A nanobody against ribosome-recycling factor

The target was ribosome-recycling factor from a PVC-group bacterium, a protein that helps take ribosomes apart after translation ends. The site combined helices and loops, with a mixture of charged, polar and hydrophobic side chains.

Target sequence: MPYRIIISKAKDKMNHSIEHLHHEFNGIRTGKASPTLVEDIRVEAYGSNMPLKEMAGISTPESRLILIQPWDQNTVPAIVKAIQSSSLGITPVDDGRVVRVPIPELDEERRKELDKHVKHMAEEARVVIRNIRREKNEKLKNMKKNGELTEDDLRDSEKQMQKLTDDFINKIGEALKHKEEEIFTI

Starting nanobody: EVQLVESGGGVVQPGGSLRLSCAASGFTFRFYVMYWYRQAAGIERELIASINAYGGTYYVKSVKGRFTISRDNSENTMYLQMNSLRAEDTGLYYCATANPYIAGPGGKKHWGQGTLVTVSS

The predicted pose of the binder on its target:
């Protein structure tokens, strides 16, 4: 099938979109400690700027505690500063060797506000999926115009593209539902 | 639209005090992290203090013990009480805020216009 590579490329781009949504959802604070809350925070150390995960061990020894164990204890002040400069909104505690990030519980009002944001994130992901469909459908139409596809090939490929789009829209809806369940679990 | 308006800057003698205010609108103030940044001439903005939604505070070493950050959620206002001011505290002071529920690019800080503090004899 002459359009197979275009459908495959669309699927790859759509997979990247849903992987991005999952990553964004894992960065959403829901009252559970997770390394994903801090691992991408940029730290100024050694004259460079690097992600926290590249300079420290990050673990969750308790459900509401993130433990950061720097490879080099001299970076503890830089790590504390980076966490405080981030949007995390949690005051870390350190003993000069390790940095502890306590995760407070969410109250009802904060859970409702968080739900509004994850709904927005899901809709942004749906827009990306629909934009990929538009871009790839335009490419298929140009291939038909150039004689690379028959009329039947174009029709079949657009049908497959729409099915792929619907499948990923459904995956986004499922990811949102799962995240909302997590947000409202006490 | 997020709006932050700083006030309270001015000229003061070394050892003096100033209180800065940051009036906020366009977001649910009590859920956001609030920051004070300082920019001296020819230098990048530096974080000097922050206060999270739960009242937790952070200060850089150069201001700890001299500056106090606070917030009044009923007035949508953050404050910086600056005591024992030094010449090196001179600079443009910015209010900033971020949504603590969103990590990464979607959690970009929003900035005020800045208020000037000059510490000179």
């Amino acid at each position: 099938m002459p359009y197979r590579i275009i459908i495959s490329k669309a699927k790859d781009k759509m997979n990247h979109s849903i992987e991005h949504l999952h990553h964004e959802f894992n960065g959403i604070r829901t009252g559970k400690a997770s390394p994903t809350l801090v691992e991408d925070i940029r730290v100024e150390a050694y004259g460079s700027n690097m992600p926290l995960k590249e300079m420290a061990g990050i673990s969750t020894p308790e459900s509401r505690l993130i433990l950061i164990q720097p490879w080099d204890q001299n970076t503890v002040p830089a790590i504390v500063k980076a966490i405080q400069s981030s949007s995390l909104g949690i005051t870390p505690v350190d003993d000069g060797r390790v940095v502890r990030v306590p995760i407070p519980e969410l109250d009802e009002e904060r859970r409702k506000e968080l739900d509004k944001h994850v709904k927005h994130m899901a809709e942004e992901a749906r827009v990306v999926i629909r934009n990929i469909r538009r871009e790839k459908n335009e490419k298929l139409k140009n291939m038909k115009k150039n004689g690379e596809l028959t009329e039947d090939d174009l029709r079949d490929s657009e049908k497959q593209m729409q099915k792929l789009t619907d499948d990923f829209i459904n995956k986004i809806g499922e990811a949102l539902k799962h995240k909302e369940e997590e947000i409202f679990t006490i | 639209e997020v709006q932050l308006v700083e006030s309270g800057g001015g000229v003061v003698q070394p050892g003096g005090s100033l209180r800065l205010s940051c009036a906020a609108s366009g977001f649910t103030f009590r859920f956001y992290v609030m920051y004070w940044y300082r920019q001296a001439a020819g230098i990048e903005r530096e974080l000097i203090a922050s206060i999270n939604a739960y009242g937790g505070t952070y200060y850089v070493k150069s201001v700890k013990g001299r500056f106090t950050i606070s917030r009044d959620n009923s007035e949508n206002t953050m404050y910086l009480q600056m005591n024992s001011l030094r010449a090196e505290d001179t600079g443009l002071y910015y209010c900033a805020t971020a949504n603590p529920y969103i990590a990464g690019p979607g959690g970009k800080k929003h900035w005020g216009q800045g208020t000037l503090v000059t510490v000179s004899s």

Every structure and binding effect described here was predicted by computation, not measured. Numbering runs sequentially along each chain and follows no antibody scheme. All substitutions were in the nanobody, and each variant was compared with the template, the best design up to that point.

Ala98→Gly + Tyr101→Val, both in CDR3, was predicted to be severely damaging. The alanine had rested against target Ser87, and the tyrosine against target Leu106, Arg110 and Leu114. The variant could not be placed reliably. Smaller side chains may have lost that packing, and glycine may have loosened the loop.

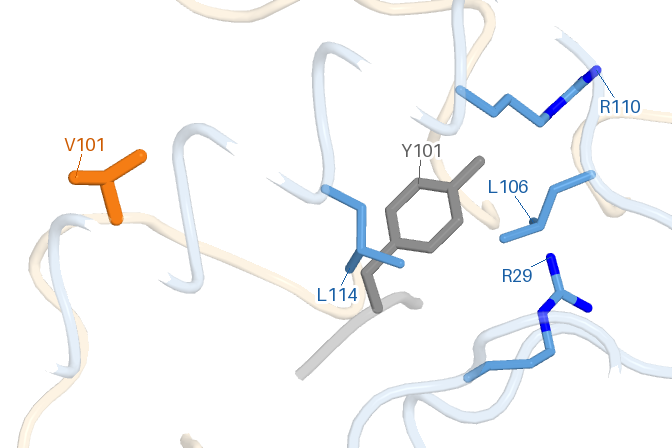
Tyr101→Val, laid onto the earlier design's pose, with the old side chain gray, the new one orange, and target Arg29, Leu106, Arg110 and Leu114 blue. Throughout, dashed lines are the polar contacts of just the one model drawn; the text counts only contacts that most of the models share.

With Tyr35→Ile in CDR1, predicted affinity decreased sharply. The tyrosine had lain against target Ser85 and hydrogen-bonded to the backbone of Ser86. No convincing complex formed with isoleucine, perhaps because a short, branched side chain could not fill the space of the ring.

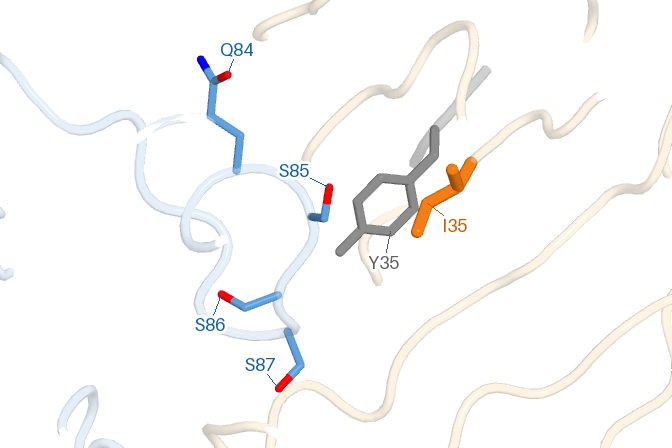
Tyr35→Ile beside target Gln84, Ser85, Ser86 and Ser87.

Ser50→Arg in CDR2 made the modelled interaction stronger. Serine had hydrogen-bonded only to target Gln84, whereas arginine also reached Thr91 and the backbone of Gly89. That reach plausibly outweighed losses nearby, including the bond from nanobody Asn52 to target Thr91. This variant became the template.

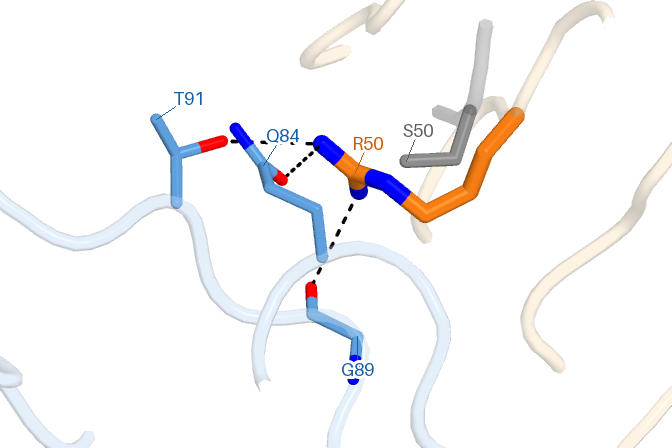
Ser50→Arg with target Gln84, Gly89 and Thr91.

Val33→Leu + Arg50→Ile was expected to hurt badly. The CDR1 valine had sat against target Gly89, and the variant had no dependable binding orientation. Leucine may have crowded that loop, and an isoleucine side chain cannot make arginine's hydrogen bonds, so either could have been responsible.

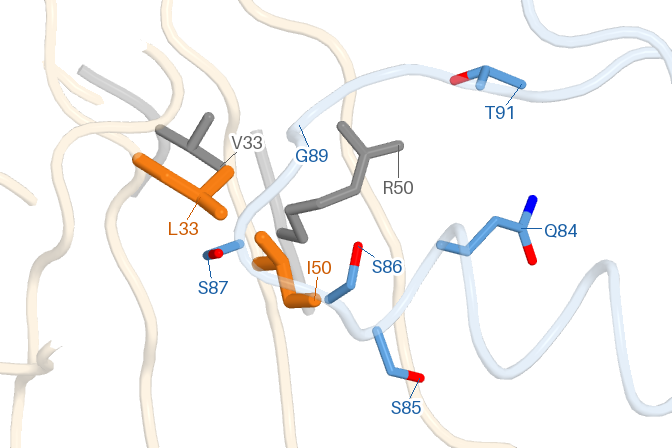
Val33→Leu + Arg50→Ile near target Gln84, Gly89 and Thr91.

Tyr35→Phe + Tyr101→Gln was predicted to be advantageous, and both substitutions were carried forward. Phenylalanine kept the ring but lost the bond to the target's Ser86 backbone, only grazing that stretch. Glutamine preserved the backbone-to-backbone bond with target Arg29 and the packing against Leu106, Arg110 and Leu114. Evidently neither tyrosine was essential, though these contacts did not explain the gain.

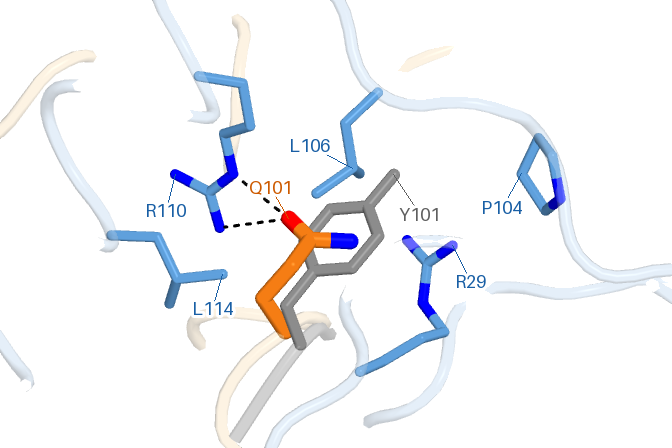
Tyr101→Gln among target Arg29, Leu106, Arg110 and Leu114.

Ile102→Leu in CDR3 left predicted affinity essentially unchanged. Both isomers leaned on target His117, suggesting that either hydrophobic shape would serve. The template kept isoleucine.

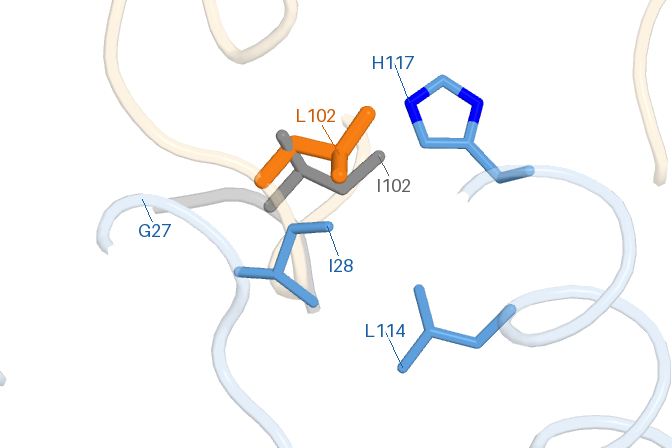
Ile102→Leu near target Leu114 and His117.

The modelled interaction became much weaker with Tyr32→Val. This CDR1 tyrosine had only brushed target Arg110 and Glu113, and valine made no lasting contact. Yet the nanobody shifted: its Phe31 came off target Arg110, and its Gln101 lost contacts with target Arg29 and Leu106. The tyrosine probably braced the binding loops.

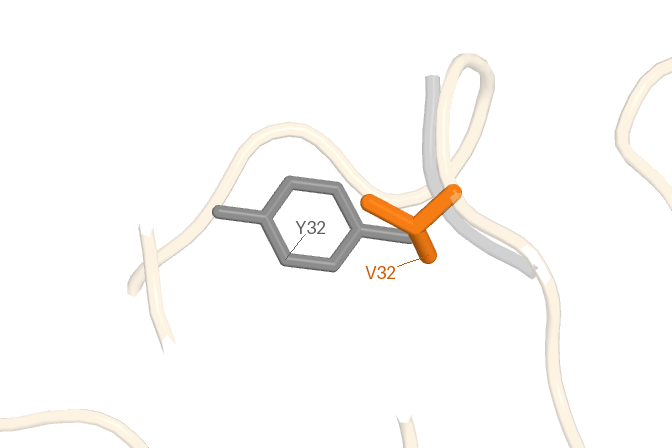
Tyr32→Val, with the earlier nanobody laid onto the new pose.

Arg50→Tyr + Gly104→Tyr was predicted to be highly damaging. The arginine had bonded to both the side chain and backbone of target Gln84, while the CDR3 glycine had no consistent partner. No trustworthy arrangement emerged. Either ring may have been too bulky, or the loop may have needed glycine's flexibility.

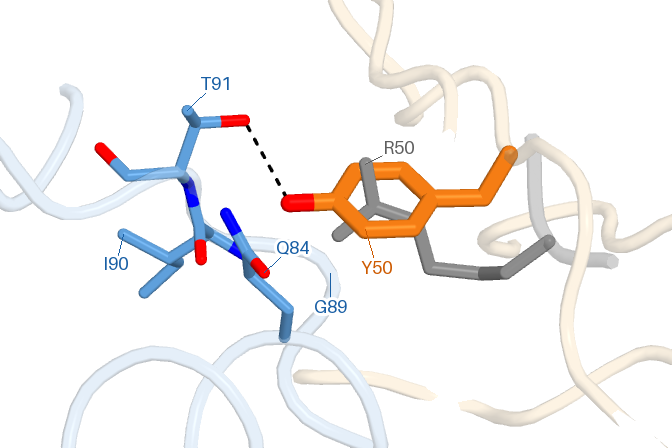
Arg50→Tyr beside target Gln84, Gly89, Ile90 and Thr91.

For Arg50→Ser + Pro100→Ile, predicted affinity decreased steeply. The pair removed the arginine at target Gln84 and a CDR3 proline that had rested on target Leu88. With the variant's placement uncertain, lost hydrogen bonds and a reshaped loop were both possible causes.

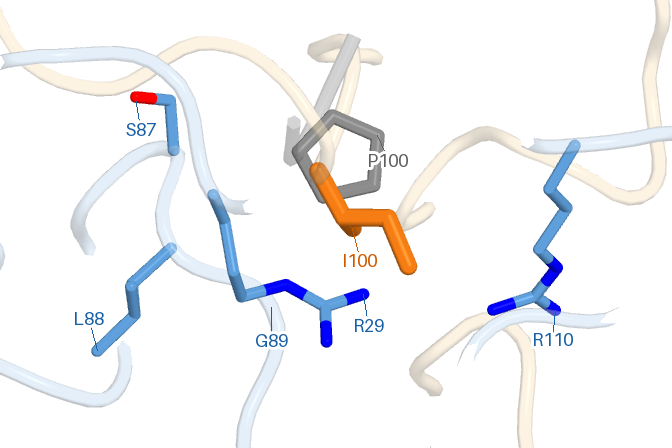
Pro100→Ile near target Arg29, Leu88 and Arg110.

Asn52→Asp + Pro100→Asp was expected to help, and became the new template. In CDR2, position 52 traded its contacts with target Gly89 for hydrogen bonds to the side chain and backbone of Thr91. Position 100 left target Leu88, settled against Gly89 and formed salt bridges with Arg29 and Arg110, while its backbone also bonded to Arg29. Nanobody Tyr54 gained a bond to target Arg29 too. A carboxylate should suit two neighbouring arginines, although the two substitutions were not tested separately.

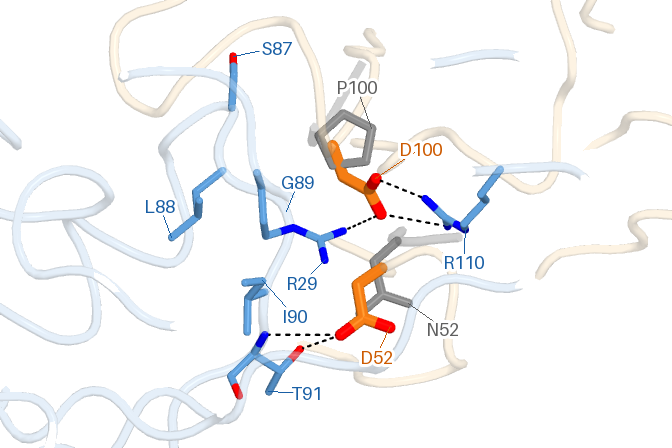
Asn52→Asp + Pro100→Asp with target Arg29, Gly89, Thr91 and Arg110.

Arg30→Asn + Tyr54→Met weakened the modelled interaction greatly. The CDR1 arginine had formed salt bridges with target Asp107 and Glu109, despite lying near the positive Arg110; asparagine merely skimmed Arg110. The tyrosine had hydrogen-bonded to target Arg29 and Arg110 and covered Pro104, and methionine kept none of this. Both losses probably mattered.

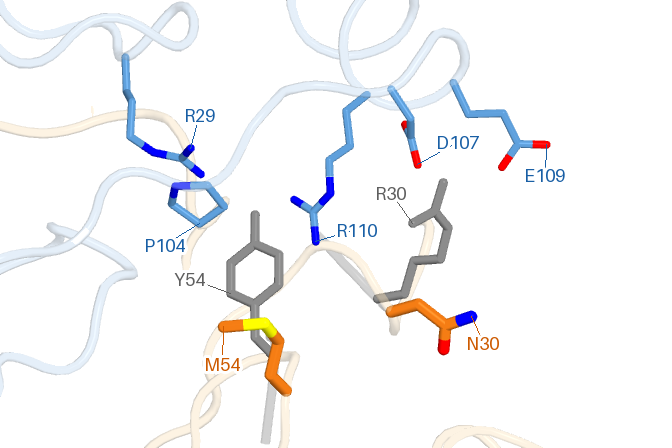
Arg30→Asn + Tyr54→Met with target Arg29, Pro104, Asp107, Glu109 and Arg110.

On its own, Arg50→Ser was predicted to be tolerated, with no clear change. Serine gave up the bonds to target Gln84 and Thr91, but nanobody Leu47 and Tyr58 regained packing against target Gln84 and Val80, respectively. With nanobody Asp52 now holding target Thr91, the arginine may have mattered less than when it was introduced. It nevertheless stayed in the template.

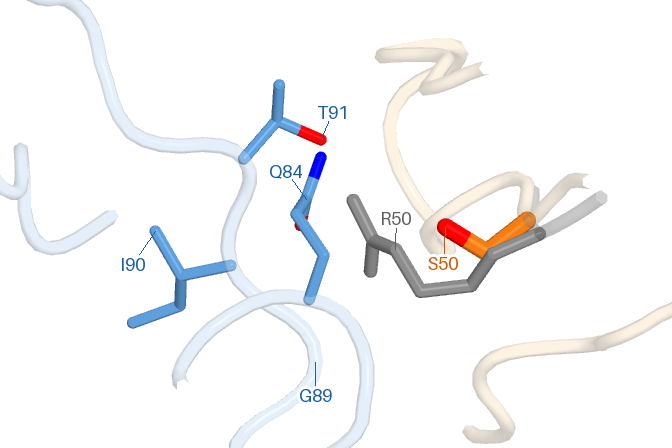
Arg50→Ser beside target Gln84, Gly89, Ile90 and Thr91.

Thr28→Ile in CDR1 was expected neither to help nor to hurt, and was not kept. Threonine had lightly touched target Glu109 and Glu113, and isoleucine packed against Glu113. A hydrophobic contact with a charged residue presumably offered little.

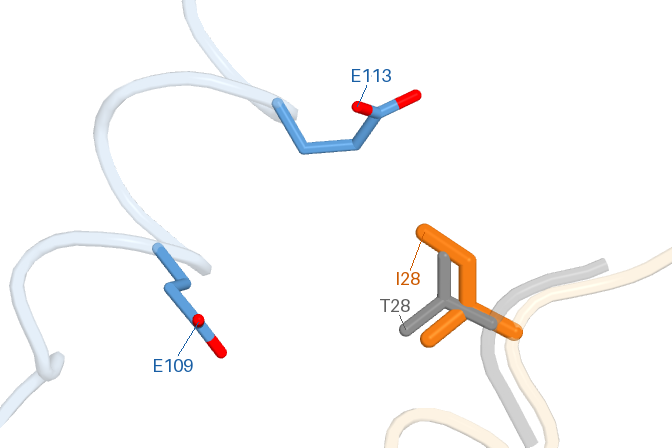
Thr28→Ile next to target Glu109 and Glu113.

Asp100→Thr + Ile102→Tyr brought a large decrease in predicted affinity. Threonine retained the backbone bond to target Arg29 and the contact with Gly89, but lost both salt bridges. Tyrosine added a hydrogen bond to target His117, yet neither it nor nanobody Gln101 now packed against target Leu114. The missing charge was a likely cause, though the lost packing could also have contributed.

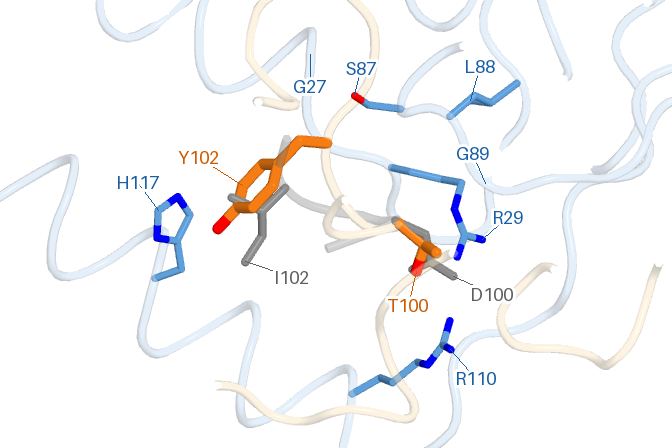
Asp100→Thr + Ile102→Tyr with target Arg29, Gly89, Arg110 and His117.

Phe31→Lys + Gly104→Tyr was predicted to be very damaging. The CDR1 phenylalanine had spanned target Glu109, Arg110 and Glu113. Lysine formed salt bridges with target Asp107 and Glu109, but nanobody Arg30 lost its own bonds to target Asp107 and Arg110. The new tyrosine lay against target Gly27. Lysine may have sacrificed broad packing only to compete with its neighbour, although Gly104→Tyr, present in an earlier poor variant too, could also have been at fault.

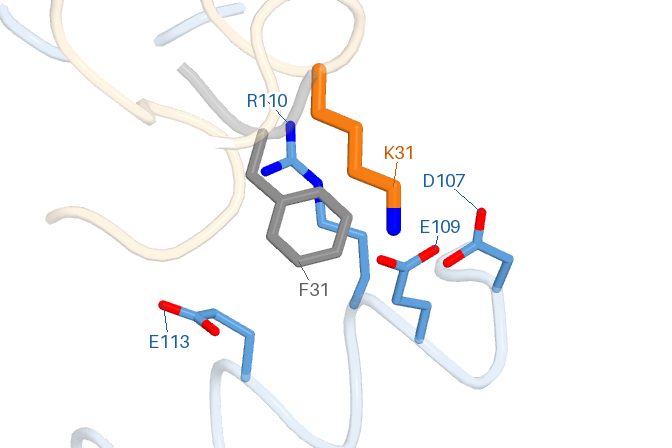
Phe31→Lys facing target Asp107, Glu109, Arg110 and Glu113.

With Phe31→Tyr + Gln101→Phe, the modelled interaction got weaker. Tyrosine preserved the ring's packing and added hydrogen bonds with target Arg110. Phenylalanine kept the backbone bond with target Arg29 and the packing against Arg110 and Leu114, but lost glutamine's hydrogen bond to Arg110. Nanobody Arg30 also lost its bond to that arginine, and nanobody Ile102 came off target Leu114. The losses apparently outweighed the gains.

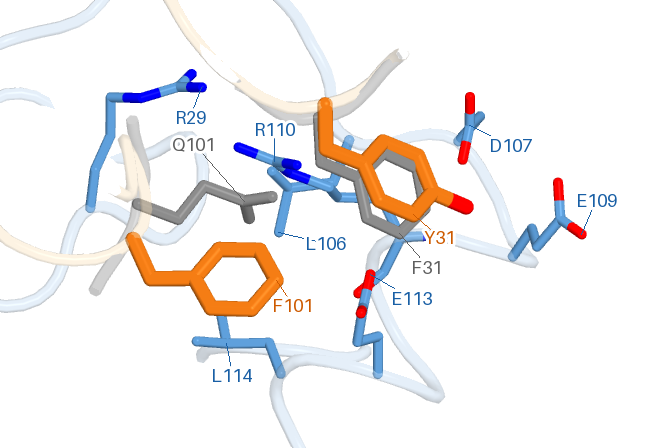
Phe31→Tyr + Gln101→Phe among target Arg29, Glu109, Arg110, Glu113 and Leu114.

The best design overall carried Tyr35→Phe + Ser50→Arg + Asn52→Asp + Pro100→Asp + Tyr101→Gln. Its interface was modelled with confidence, and its predicted interaction was far stronger than that of the starting nanobody.

Final sequence: EVQLVESGGGVVQPGGSLRLSCAASGFTFRFYVMFWYRQAAGIERELIARIDAYGGTYYVKSVKGRFTISRDNSENTMYLQMNSLRAEDTGLYYCATANDQIAGPGGKKHWGQGTLVTVSS

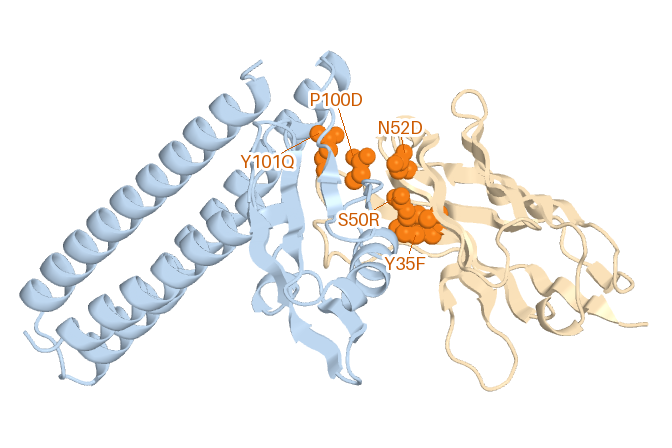
The whole final complex, with the target pale blue, the nanobody pale orange and the side chains that differ from the start as orange spheres.

Taken together, the predictions favored a binder that met target Arg29 and Arg110 with an acidic side chain at position 100, supported by hydrogen-bonding partners such as its own Tyr54 and Gln101. Beside these, they favored a positive residue at 30 for target Asp107 and Glu109, and an aromatic ring at 31 across the adjoining helix. Target Gln84 and Thr91 were served by the binder's polar Arg50 and Asp52, although serine did about as well at 50 in the final background. At 102, facing target His117, either isoleucine or leucine sufficed.

The clearest thing to avoid was replacing the binder's ring at 32 or 35 with a smaller branched side chain, even where that ring made little direct contact. Paired substitutions also argued, less decisively, against removing the charges at 30 and 100, losing the rings at 31 and 54, or putting a bulky residue in place of the binder's Gly104.